# Reading a binder against a Crp/Fnr family regulator, one mutation at a time

The most distinctive residue of this site is an aspartate. It sits on a target helix among isoleucines and leucines, a lone negative charge on a mostly greasy face. A good binder has to cover the grease and still give that charge a partner.

The target is a Crp/Fnr family transcriptional regulator from Enterobacterales, possibly one domain of it. The binder is a 64-residue minibinder made of three helices. Every structure and outcome below is a computer's inference, and nothing has been measured at the bench.

Target sequence: MFINDLSRKKRVAKNEYIYQSGTPVRALYALRRGIAKVYDAQNTLQGVVFPGQVVGVDELFASHYQYSVQAATEVEVCELQNRHFYQISQITQDFTNLIIHILSRSAKEKQQLISVLVKPDGLQKVSDFIQLMANTRKEYGFDHHDFELPLNKKELAQLLGISQSTLARALDTLVEQQIIAVNKKEITLL

Starting binder sequence: DRLIRLLFRVVLRLKESKKGSNNYYEYLFAAIFGLIEVLEENPDRSDEDIIEESVEYAEEFYEN

This is the structural model for those sequences.
């Protein structure tokens, strides 16, 4: 269990955890800046978290987190601790509606990722994944034409269920077709 | 009790200033967090200043 720093902002350094699988559930976290990765208890990458998105809402009624959320860059988070939920819910229905809204968006985001993962074609998987990430950024009001994807090729290939060589060929094809440009870990939609 | 009054005022401020924004609930989440943090860090600050900082915190979140 991490004791929140009593400073004004909650910063998590690259490679440190917002929360870890197996620790007691104590809070929800909204990602304000940076990018995070979600891992299951076997350290299998499950997804990527962009600014505007909330993590931990799927764990609200669990005693212990089932997933880990690790900073892929330095991140800044807003933390809302469980001990405040009852008090806030007593004074505004907007808080309850907030939680329902966040749950609904989280479920939709997971469904969108599933739609990518079930595609049989590696090129289509990679193309659709990049477009999903751009669309997610657009929905939260961020630049969707240029963005960082701080995943190594091994992790991305594992997430998509394809070989690293298939991933590399797919990316080369998308660059050749002038659909994207890639500079290190930055992706530009063309 | 103070938290309750402040939270009510923050919610009212956001309802008045927004226009059915797609981000209203994310904005509200950030403002609630800002309120709790500002109040815990600055219990002697005036109610109005805490409300303003809480709304500003949410606005910074929304605008990056």
């Amino acid at each position: 269990m991490f004791i929140n720093d009593l400073s004004r902002k909650k910063r998590v350094a690259k490679n440190e955890y917002i929360y870890q699988s197996g620790t007691p559930v104590r809070a929800l976290y909204a990602l304000r800046r940076g990018i995070a990765k979600v891992y299951d208890a076997q350290n299998t990458l499950q997804g990527v978290v962009f600014p505007g998105q909330v993590v931990g809402v799927d764990e609200l009624f669990a005693s212990h987190y089932q997933y880990s959320v690790q900073a892929a860059t330095e991140v800044e988070v807003c933390e809302l601790q469980n001990r405040h939920f009852y008090q806030i819910s007593q004074i505004t229905q907007d808080f309850t509606n907030l939680i329902i809204h966040i749950l609904s968006r989280s479920a939709k985001e997971k469904q969108q990722l599933i739609s990518v993962l079930v595609k049989p074609d590696g090129l289509q998987k990679v193309s659709d994944f990049i477009q999903l990430m751009a669309n997610t950024r657009k929905e939260y009001g961020f630049d969707h034409h240029d963005f960082e994807l701080p995943l190594n090729k091994k992790e991305l290939a594992q997430l998509l269920g394809i070989s690293q060589s298939t991933l590399a060929r797919a990316l080369d094809t998308l660059v050749e077709q002038q659909i994207i440009a890639v500079n290190k870990k930055e992706i530009t939609l063309l | 009790d103070r938290l309750i009054r402040l939270l009510f005022r923050v919610v009212l401020r956001l309802k008045e200033s927004k226009k059915g924004s797609n981000n209203y609930y994310e904005y509200l989440f950030a403002a609630i967090f800002g309120l709790i943090e500002v109040l815990e860090e600055n219990p002697d600050r005036s109610d109005e200043d805490i409300i303003e900082e809480s709304v500003e915190y949410a606005e910074e979140f929304y605008e990056n």

The aspartate is target Asp94. In the starting model, binder Lys15 on helix 1 forms a salt bridge with it, and binder Tyr24 on helix 2 hydrogen-bonds to it. Helix 2 carries most of the interface: Tyr25 packs against target Asn97, Leu98 and His101, while Phe29 and Phe33 reach the target's strands. Helix 3 adds Tyr57 and Phe61 near target Cys78.

Each step mutates the template, meaning the best design so far. A mutation is carried forward only if the new design is predicted to be better.

## Step 1: p.Glu26Ala, p.Glu60Gln and p.Asn64Asp

In which direction do p.Glu26Ala, p.Glu60Gln and p.Asn64Asp together shift affinity for the target?

Prediction: Downward. The triple mutant is expected to bind worse, so the starting design remains the template.

On helix 2, Glu26 hydrogen-bonds to target His101, forms a salt bridge with Arg105 and packs against Tyr140. Glu60, on helix 3, only grazes Arg32, and the backbone of Asn64, the last residue, hydrogen-bonds to Arg33. The mutant model is too uncertain for its new contacts to be read. Alanine can't replace glutamate's charge, which may contribute, but the three mutations aren't separated here.

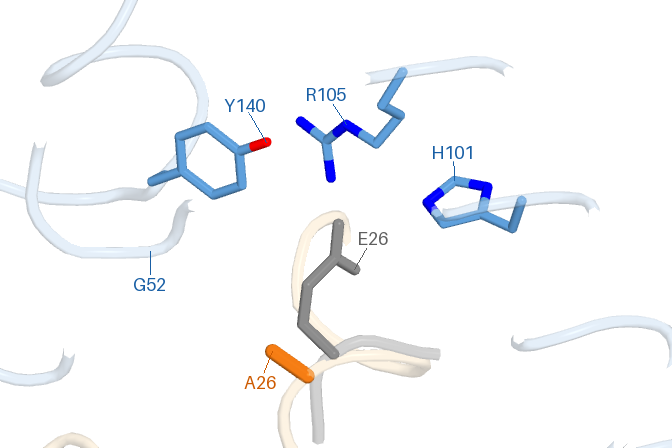
Close-up of p.Glu26Ala, with the old side chain in gray, the new one in orange and target residues Gly52, His101, Arg105 and Tyr140 in blue. Only one of the repeated predictions is pictured each time, with dashes for its possible hydrogen bonds; some don't hold up in repeat predictions, and the text doesn't count them.

## Step 2: p.Leu7Ala

How is binding affected by p.Leu7Ala?

Prediction: It isn't, really. p.Leu7Ala is expected to leave affinity about the same, and the template keeps Leu7.

Leu7 lies on helix 1 and packs against target Ile88 and Ile91. The smaller Ala7 still touches Ile88 but loses Ile91. Elsewhere in the model, binder Leu3 now packs on His84 and Glu37 on Leu6. Those new contacts may offset the lost greasy surface.

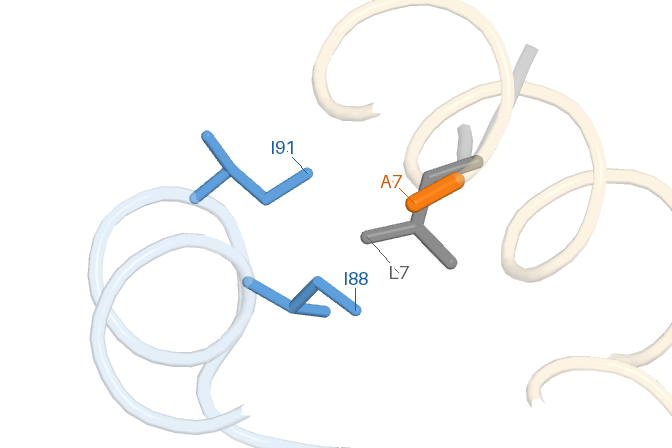
Close-up of p.Leu7Ala beside target residues Ile88 and Ile91.

## Step 3: p.Phe33His and p.Val55Ile

Is binding gained or reduced with p.Phe33His and p.Val55Ile?

Prediction: Gained. The pair is expected to bind better, and both mutations join the template.

Phe33, on helix 2, packs against target Lys10, Cys78 and Glu79. His33 keeps all three contacts, and its side chain adds a hydrogen bond to the backbone of Glu79. Position 55, on helix 3, has no steady target contact before or after. The model also gains contacts from binder Asp1 to Gln87, Ile32 to Leu80 and Glu53 to Phe2. A polar ring plausibly suits this strand edge better than a purely greasy one, though p.Val55Ile was never tested apart from it.

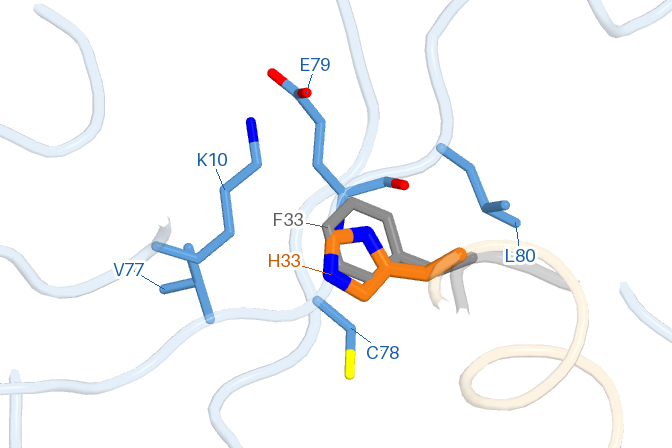
Close-up of p.Phe33His with target residues Lys10, Val77, Cys78, Glu79 and Leu80.

## Step 4: p.Tyr24Met and p.Glu37Gln

Do p.Tyr24Met and p.Glu37Gln undermine what the template already does well against the target?

Prediction: Yes, they undermine it. The double mutant is expected to bind worse, and neither mutation is kept.

Both residues sit on helix 2. Tyr24 packs against target Asp94 and hydrogen-bonds to it. Glu37 packs on Leu6 and forms a salt bridge with Lys10, although it also lies near the like-charged Glu79. No dependable placement emerges for the mutant, so its contacts can't be compared. Methionine has no hydroxyl to offer Asp94, a possible reason for the loss, but the pair can't be untangled from this step.

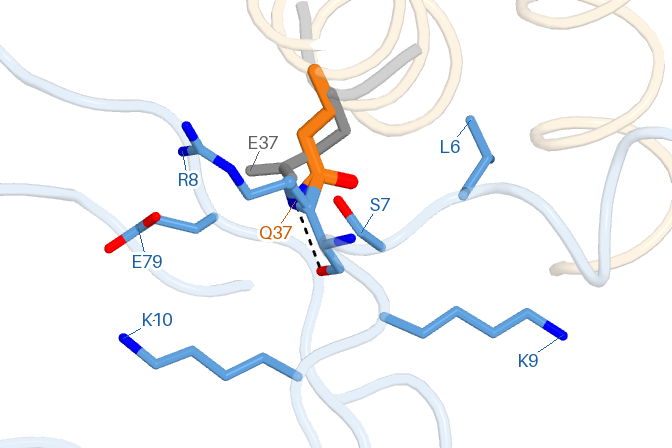
Close-up of p.Glu37Gln, with target residues Leu6, Ser7, Arg8, Lys9, Lys10 and Glu79 drawn.

## Step 5: p.Asn23Phe

Which way does p.Asn23Phe move affinity for the target?

Prediction: Upward. p.Asn23Phe is expected to improve binding, and Phe23 enters the template.

Position 23 is in the loop just before helix 2. Asn23 makes no steady contact with the target, whereas Phe23 packs against target Glu139 and Tyr140. The likely reason is simple: a large aromatic side chain covers surface that the asparagine leaves unused. This mutation was made alone, so the predicted gain belongs to it.

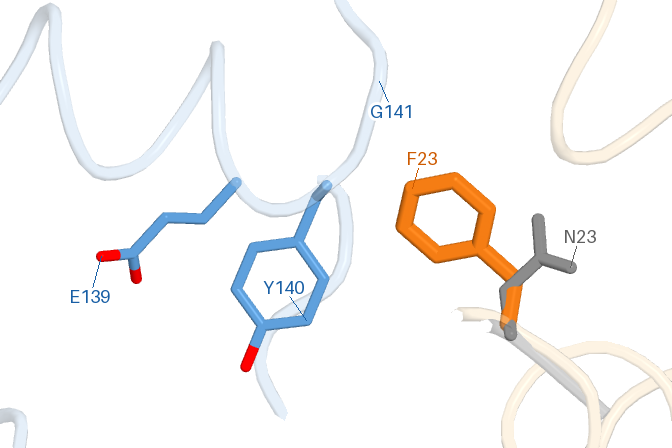
Close-up of p.Asn23Phe near target residues Glu139, Tyr140 and Gly141.

## Step 6: p.Tyr25Ile

How does p.Tyr25Ile affect binding?

Prediction: Negatively, and by a wide margin. p.Tyr25Ile is expected to bind far worse, so Tyr25 stays.

Tyr25 is on helix 2, where it packs against target Asn97, Leu98 and His101. With isoleucine there, the model no longer gives a trustworthy interface to read. Isoleucine is greasy but smaller, and it has no aromatic ring. That probably leaves this mixed patch of polar and greasy residues poorly filled.

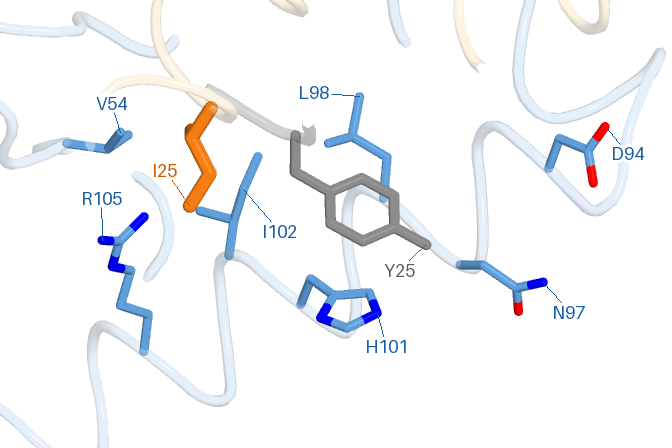
Close-up of p.Tyr25Ile, showing target residues Val54, Asp94, Asn97, Leu98, His101, Ile102 and Arg105.

## Step 7: p.Ile4Ala

Is binding gained or reduced with p.Ile4Ala?

Prediction: Gained. p.Ile4Ala is expected to bind better, and Ala4 is carried forward.

Ile4 lies near the start of helix 1 and packs against target Gln87 and Ile91. Ala4 keeps only the contact with Ile91. On contacts alone this looks like a loss, so they don't explain the predicted gain. A smaller side chain may relieve some crowding, but the model doesn't show that directly.

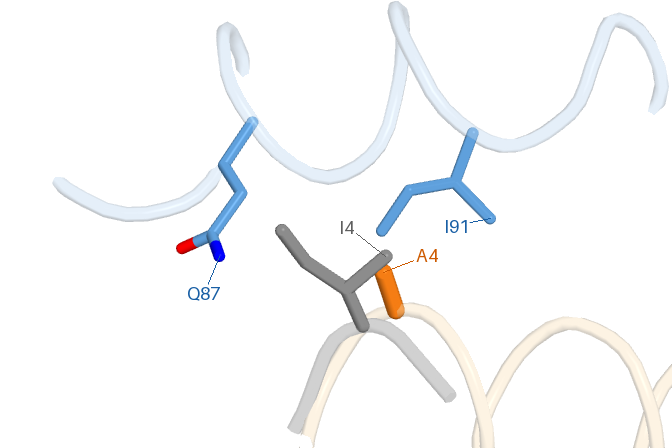
Close-up of p.Ile4Ala against target residues Gln87 and Ile91.

## Step 8: p.Arg45Gln and p.Glu56Asp

Do p.Arg45Gln and p.Glu56Asp undermine what the template already does well?

Prediction: No, the double mutant keeps pace. Its affinity is expected to be about the same, and the template doesn't change.

Arg45, in the loop between helices 2 and 3, packs on target Phe2, and Gln45 loses that contact. On helix 3, residue 56 merely brushes Ile3 as either glutamate or aspartate. Meanwhile, binder Phe29 picks up packing on Glu79. The altered contacts are few, which fits a result with no clear change.

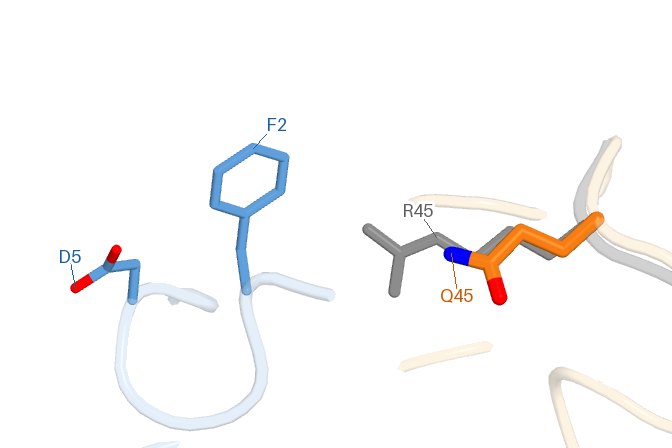
Close-up of p.Arg45Gln with target residues Phe2 and Asp5.

## Step 9: p.Leu28Tyr, p.His33Ile and p.Ile36Tyr

In which direction do p.Leu28Tyr, p.His33Ile and p.Ile36Tyr shift affinity?

Prediction: Downward, and steeply. The triple mutant is expected to bind far worse, and the template is kept.

All three positions are on helix 2. Tyr28 keeps its packing on target Asp94 and Leu98, adds Phe95, and its side chain hydrogen-bonds to the backbone of Phe95. Tyr36 keeps His84 and gains packing on Ile88 and Gln87, plus a hydrogen bond to Gln87. Ile33 packs on Arg8, Cys78, Glu79 and Leu80, but it loses Lys10 and the hydrogen bond to the backbone of Glu79, which its greasy side chain can't make.

Elsewhere, Ile32 gains Phe95 and Glu37 gains Ser7, while Asp1 loses Gln87, Val11 loses Thr92 and Tyr24 loses its hydrogen bond to Asp94. These changes are mixed and don't fully account for so large a drop, nor do they show which mutation matters most.

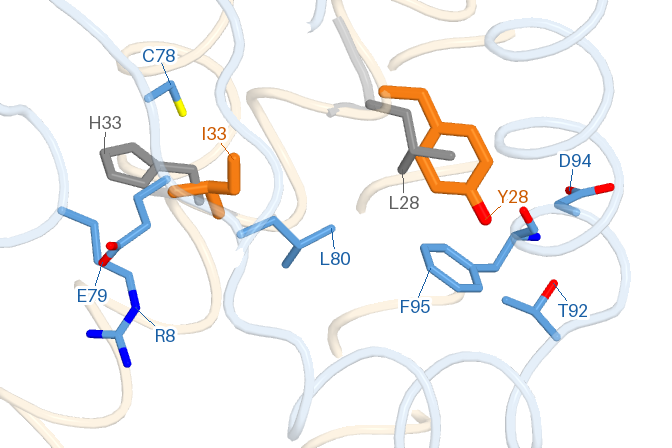
Close-up of p.His33Ile and p.Leu28Tyr, with target residues Arg8, Cys78, Glu79, Leu80, Thr92, Asp94 and Phe95.

## Step 10: p.Ile36Leu, p.Tyr57Phe and p.Glu60Asp

How is binding affected by p.Ile36Leu, p.Tyr57Phe and p.Glu60Asp?

Prediction: Positively. The trio is expected to bind better, and all three mutations enter the template.

Leu36, on helix 2, packs on target His84 just as Ile36 does. On helix 3, Tyr57 packs on Leu6, Ser7, Arg32 and Cys78, and its backbone hydrogen-bonds to Arg32. Phe57 keeps Leu6 and Cys78 and adds Lys9. Glu60 has a salt bridge with Arg32; Asp60 gives that up, but packs on Ile3 and hydrogen-bonds to Arg32 through its backbone.

Helix 1 also gains contacts, Leu7 with Thr92 and Val11 with Asp94, while Glu40 loses its salt bridge with Arg83. The contacts are traded rather than plainly increased, so the gain belongs to the set, without a clear cause.

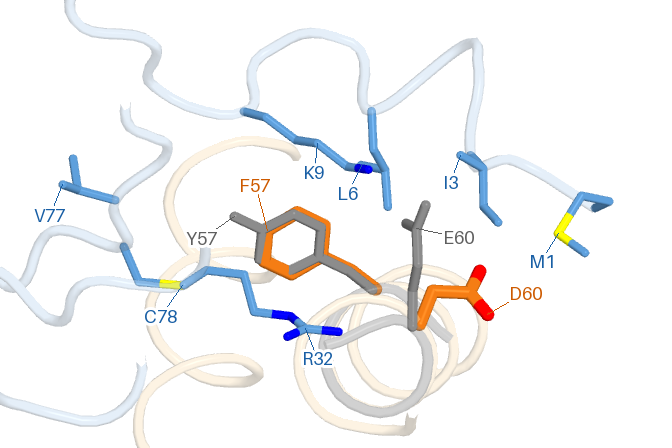
Close-up of p.Tyr57Phe and p.Glu60Asp among target residues Met1, Ile3, Leu6, Lys9, Arg32, Val77 and Cys78.

## Step 11: p.Leu6Val, p.Val10Ile and p.Asn42His

Is binding gained or reduced with p.Leu6Val, p.Val10Ile and p.Asn42His?

Prediction: Neither. The triple mutant is expected to bind about as well as the template, which stays the same.

Positions 6 and 10 are on helix 1, and neither has a steady target contact before or after the swap. Asn42, in the loop after helix 2, has none either, and His42 only skims target Arg8. Trading one greasy residue for another away from the interface would be expected to change little.

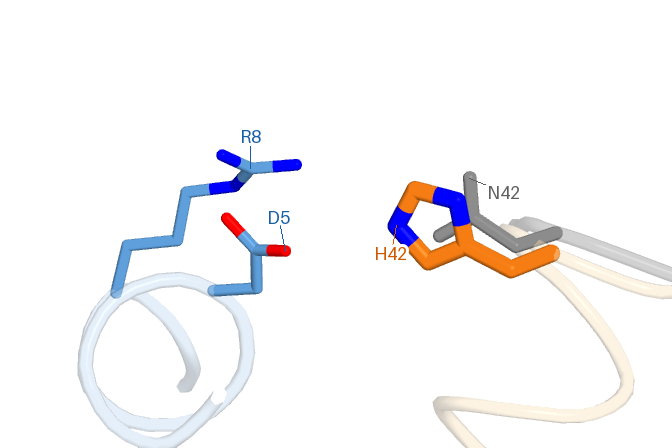
Close-up of p.Asn42His and target residues Asp5 and Arg8.

## Step 12: p.Asn64Asp

Does p.Asn64Asp undermine what the template already does well?

Prediction: No, it keeps pace. p.Asn64Asp is expected to leave affinity about the same, and Asn64 stays.

Residue 64 ends the chain. In this template Asn64 has no steady target contact, while Asp64 forms salt bridges with target Arg32 and Arg33. The charges match well, yet no clear gain is predicted. One possible reason is that a chain end is often mobile, which would weaken the benefit of such a contact.

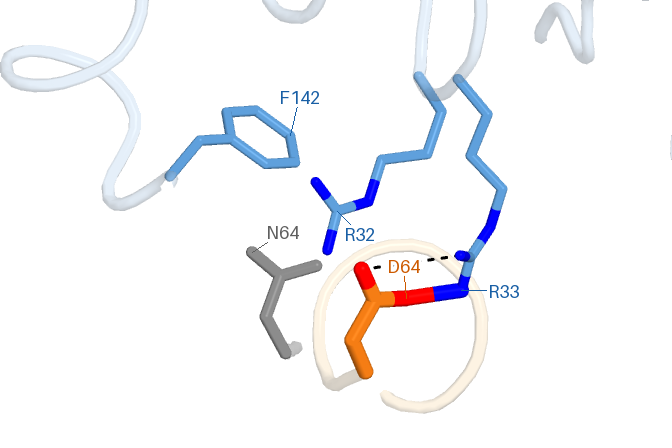
Close-up of p.Asn64Asp, with the old binder laid onto the new pose and target residues Arg32, Arg33 and Phe142 drawn.

## Step 13: p.Phe23Asp and p.Phe29Pro

Which way do p.Phe23Asp and p.Phe29Pro move affinity?

Prediction: Downward, and a long way. The double mutant is expected to bind far worse, and both phenylalanines stay.

Phe23 packs on target Glu139 and Tyr140. Phe29, on helix 2, is buried among Leu28, Tyr29, Ala30, Val54, Cys78, Glu79, Leu80, Leu98 and Ile102. The mutant yields no placement reliable enough to show what replaces these contacts. Proline tends to break helices and can't fill a large greasy pocket, so it is a likely contributor, but the two mutations aren't tested apart.

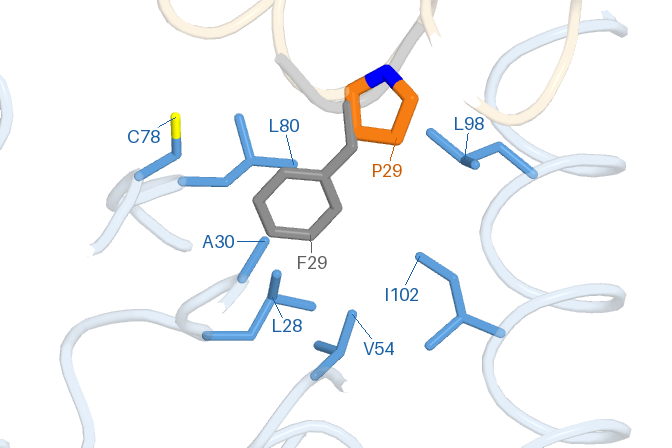
Close-up of p.Phe29Pro with target residues Leu28, Ala30, Val54, Cys78, Leu80, Leu98 and Ile102.

## Step 14: p.Leu3Lys, p.Glu37His and p.Tyr62Phe

How is binding affected by p.Leu3Lys, p.Glu37His and p.Tyr62Phe?

Prediction: It isn't, noticeably. The triple mutant is expected to match the template, which is left as it was.

On helix 1, Leu3 packs on target Gln87 and Ile91; Lys3 keeps Gln87, adding a hydrogen bond, but loses Ile91. On helix 2, His37 swaps the salt bridge with Lys10 for packing on Ser7 and Arg8 and a side-chain hydrogen bond to the backbone of Arg8. On helix 3, Phe62 gains Tyr140 and Phe142, where Tyr62 has no steady contact.

Farther off, Phe8 gains Ile91 and Glu40 gains Arg83, while Leu7 loses Thr92, Val11 loses Asp94 and Glu53 loses Phe2. Gains and losses seem to balance.

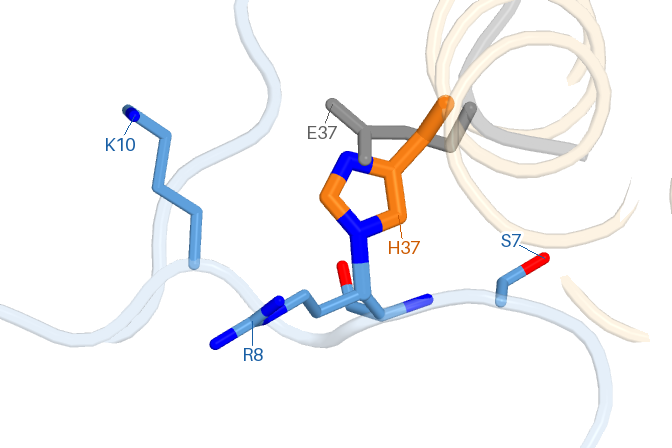
Close-up of p.Glu37His beside target residues Ser7, Arg8 and Lys10.

## Step 15: p.Glu37Asp and p.Glu53Tyr

Is binding gained or reduced with p.Glu37Asp and p.Glu53Tyr?

Prediction: Neither; it's unchanged. The double mutant is expected to perform about the same, and the template keeps both glutamates.

Asp37 gives up the salt bridge with target Lys10, packs on Arg8 and hydrogen-bonds to its backbone through the side chain. On helix 3, Glu53 packs on Phe2 but lies near the like-charged Asp5. Tyr53 instead packs on Ile3, Leu6 and Ser7, with a side-chain hydrogen bond to the backbone of Leu6. Binder Asn42 also gains Leu6. The richer contacts at position 53 bring no clear predicted benefit, and the model doesn't say why.

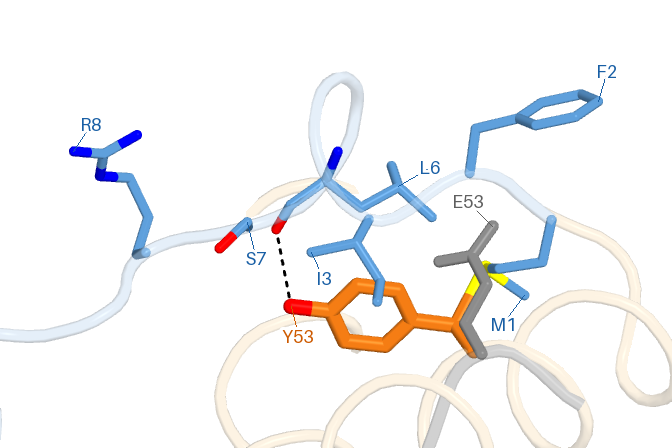
Close-up of p.Glu53Tyr, showing target residues Met1, Phe2, Ile3, Leu6, Ser7 and Arg8.

## Step 16: p.Glu41Gln

Does p.Glu41Gln undermine what the template does well?

Prediction: No, it holds level. p.Glu41Gln is expected to bind about as well, and Glu41 remains in the template.

Glu41, near the end of helix 2, forms a salt bridge with target Arg8. Gln41 is similar in size but uncharged, and it only lightly touches Ser7 and Arg8. Since this mutation stands alone, the result suggests that this one charge pair adds little to the predicted affinity.

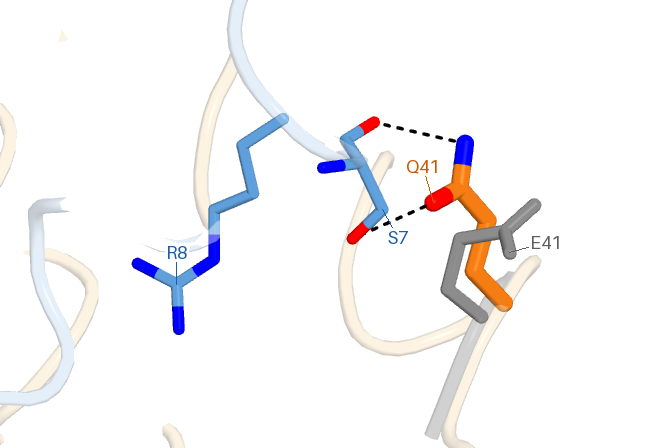
Close-up of p.Glu41Gln with target residues Ser7 and Arg8.

## Step 17: p.Phe23Tyr

In which direction does p.Phe23Tyr shift affinity for the target?

Prediction: Neither direction. p.Phe23Tyr is expected to leave affinity about the same, and the template keeps Phe23.

Phe23 packs on target Glu139 and Tyr140. Tyr23 still packs on Tyr140, and its side chain hydrogen-bonds to the backbone of Glu139 and Gly141. Both residues place an aromatic ring here, which may be why they are predicted to perform alike.

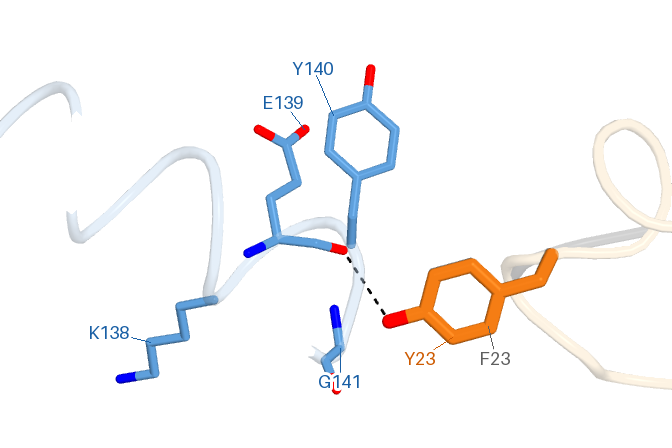
Close-up of p.Phe23Tyr near target residues Lys138, Glu139, Tyr140 and Gly141.

## The best design

The best design is the template as it stood after step 10. It carries p.Ile4Ala, p.Asn23Phe, p.Phe33His, p.Ile36Leu, p.Val55Ile, p.Tyr57Phe and p.Glu60Asp, and it is predicted to bind far better than the starting design.

Best binder sequence: DRLARLLFRVVLRLKESKKGSNFYYEYLFAAIHGLLEVLEENPDRSDEDIIEESIEFAEDFYEN

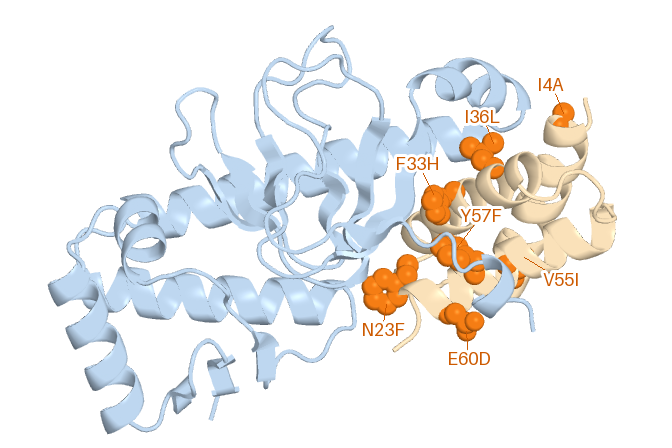
The whole final complex, with the target in pale blue, the binder in pale orange and the side chains that differ from the start as orange spheres.

## What this target wants from a binder

The predictions favor a helix 2 that presents aromatic and greasy side chains to the target. The clearest need is at position 25, where tyrosine faces Asn97, Leu98 and His101 and isoleucine alone is predicted to cost a great deal. Position 23 favors an aromatic ring against Tyr140: phenylalanine improves on asparagine, and tyrosine does equally well. Phe29 fills the greasiest pocket, and proline is best avoided there, although it was tried only alongside a change at position 23.

At position 33, the predictions lean toward histidine, which packs on Cys78 and reaches the backbone of Glu79. Phenylalanine and isoleucine both fared worse in comparison, but always with other mutations present. Asp94 seems to want a positive charge and a hydrogen-bonding partner, the roles of Lys15 and Tyr24, yet no step tests either residue alone. Glu26, facing His101, is also worth keeping, with the same caution.

Helix 1 can be slimmer. Alanine is favored at position 4 and tolerated at position 7, so bulk against Ile91 isn't always rewarded. Leu36, Phe57 and Asp60 are favored as a set, and their separate shares are unknown.

Around the basic rim of Arg8, Lys10, Arg32 and Arg33, acidic side chains fit the charge, but individual salt bridges appear to matter little: losing the one at Glu41 or adding one at position 64 changes nothing clear. The broader lesson is to avoid judging a mutation by its number of contacts. Some designs here gain contacts and are predicted to be no better, or even far worse, while trimming position 4 is predicted to help.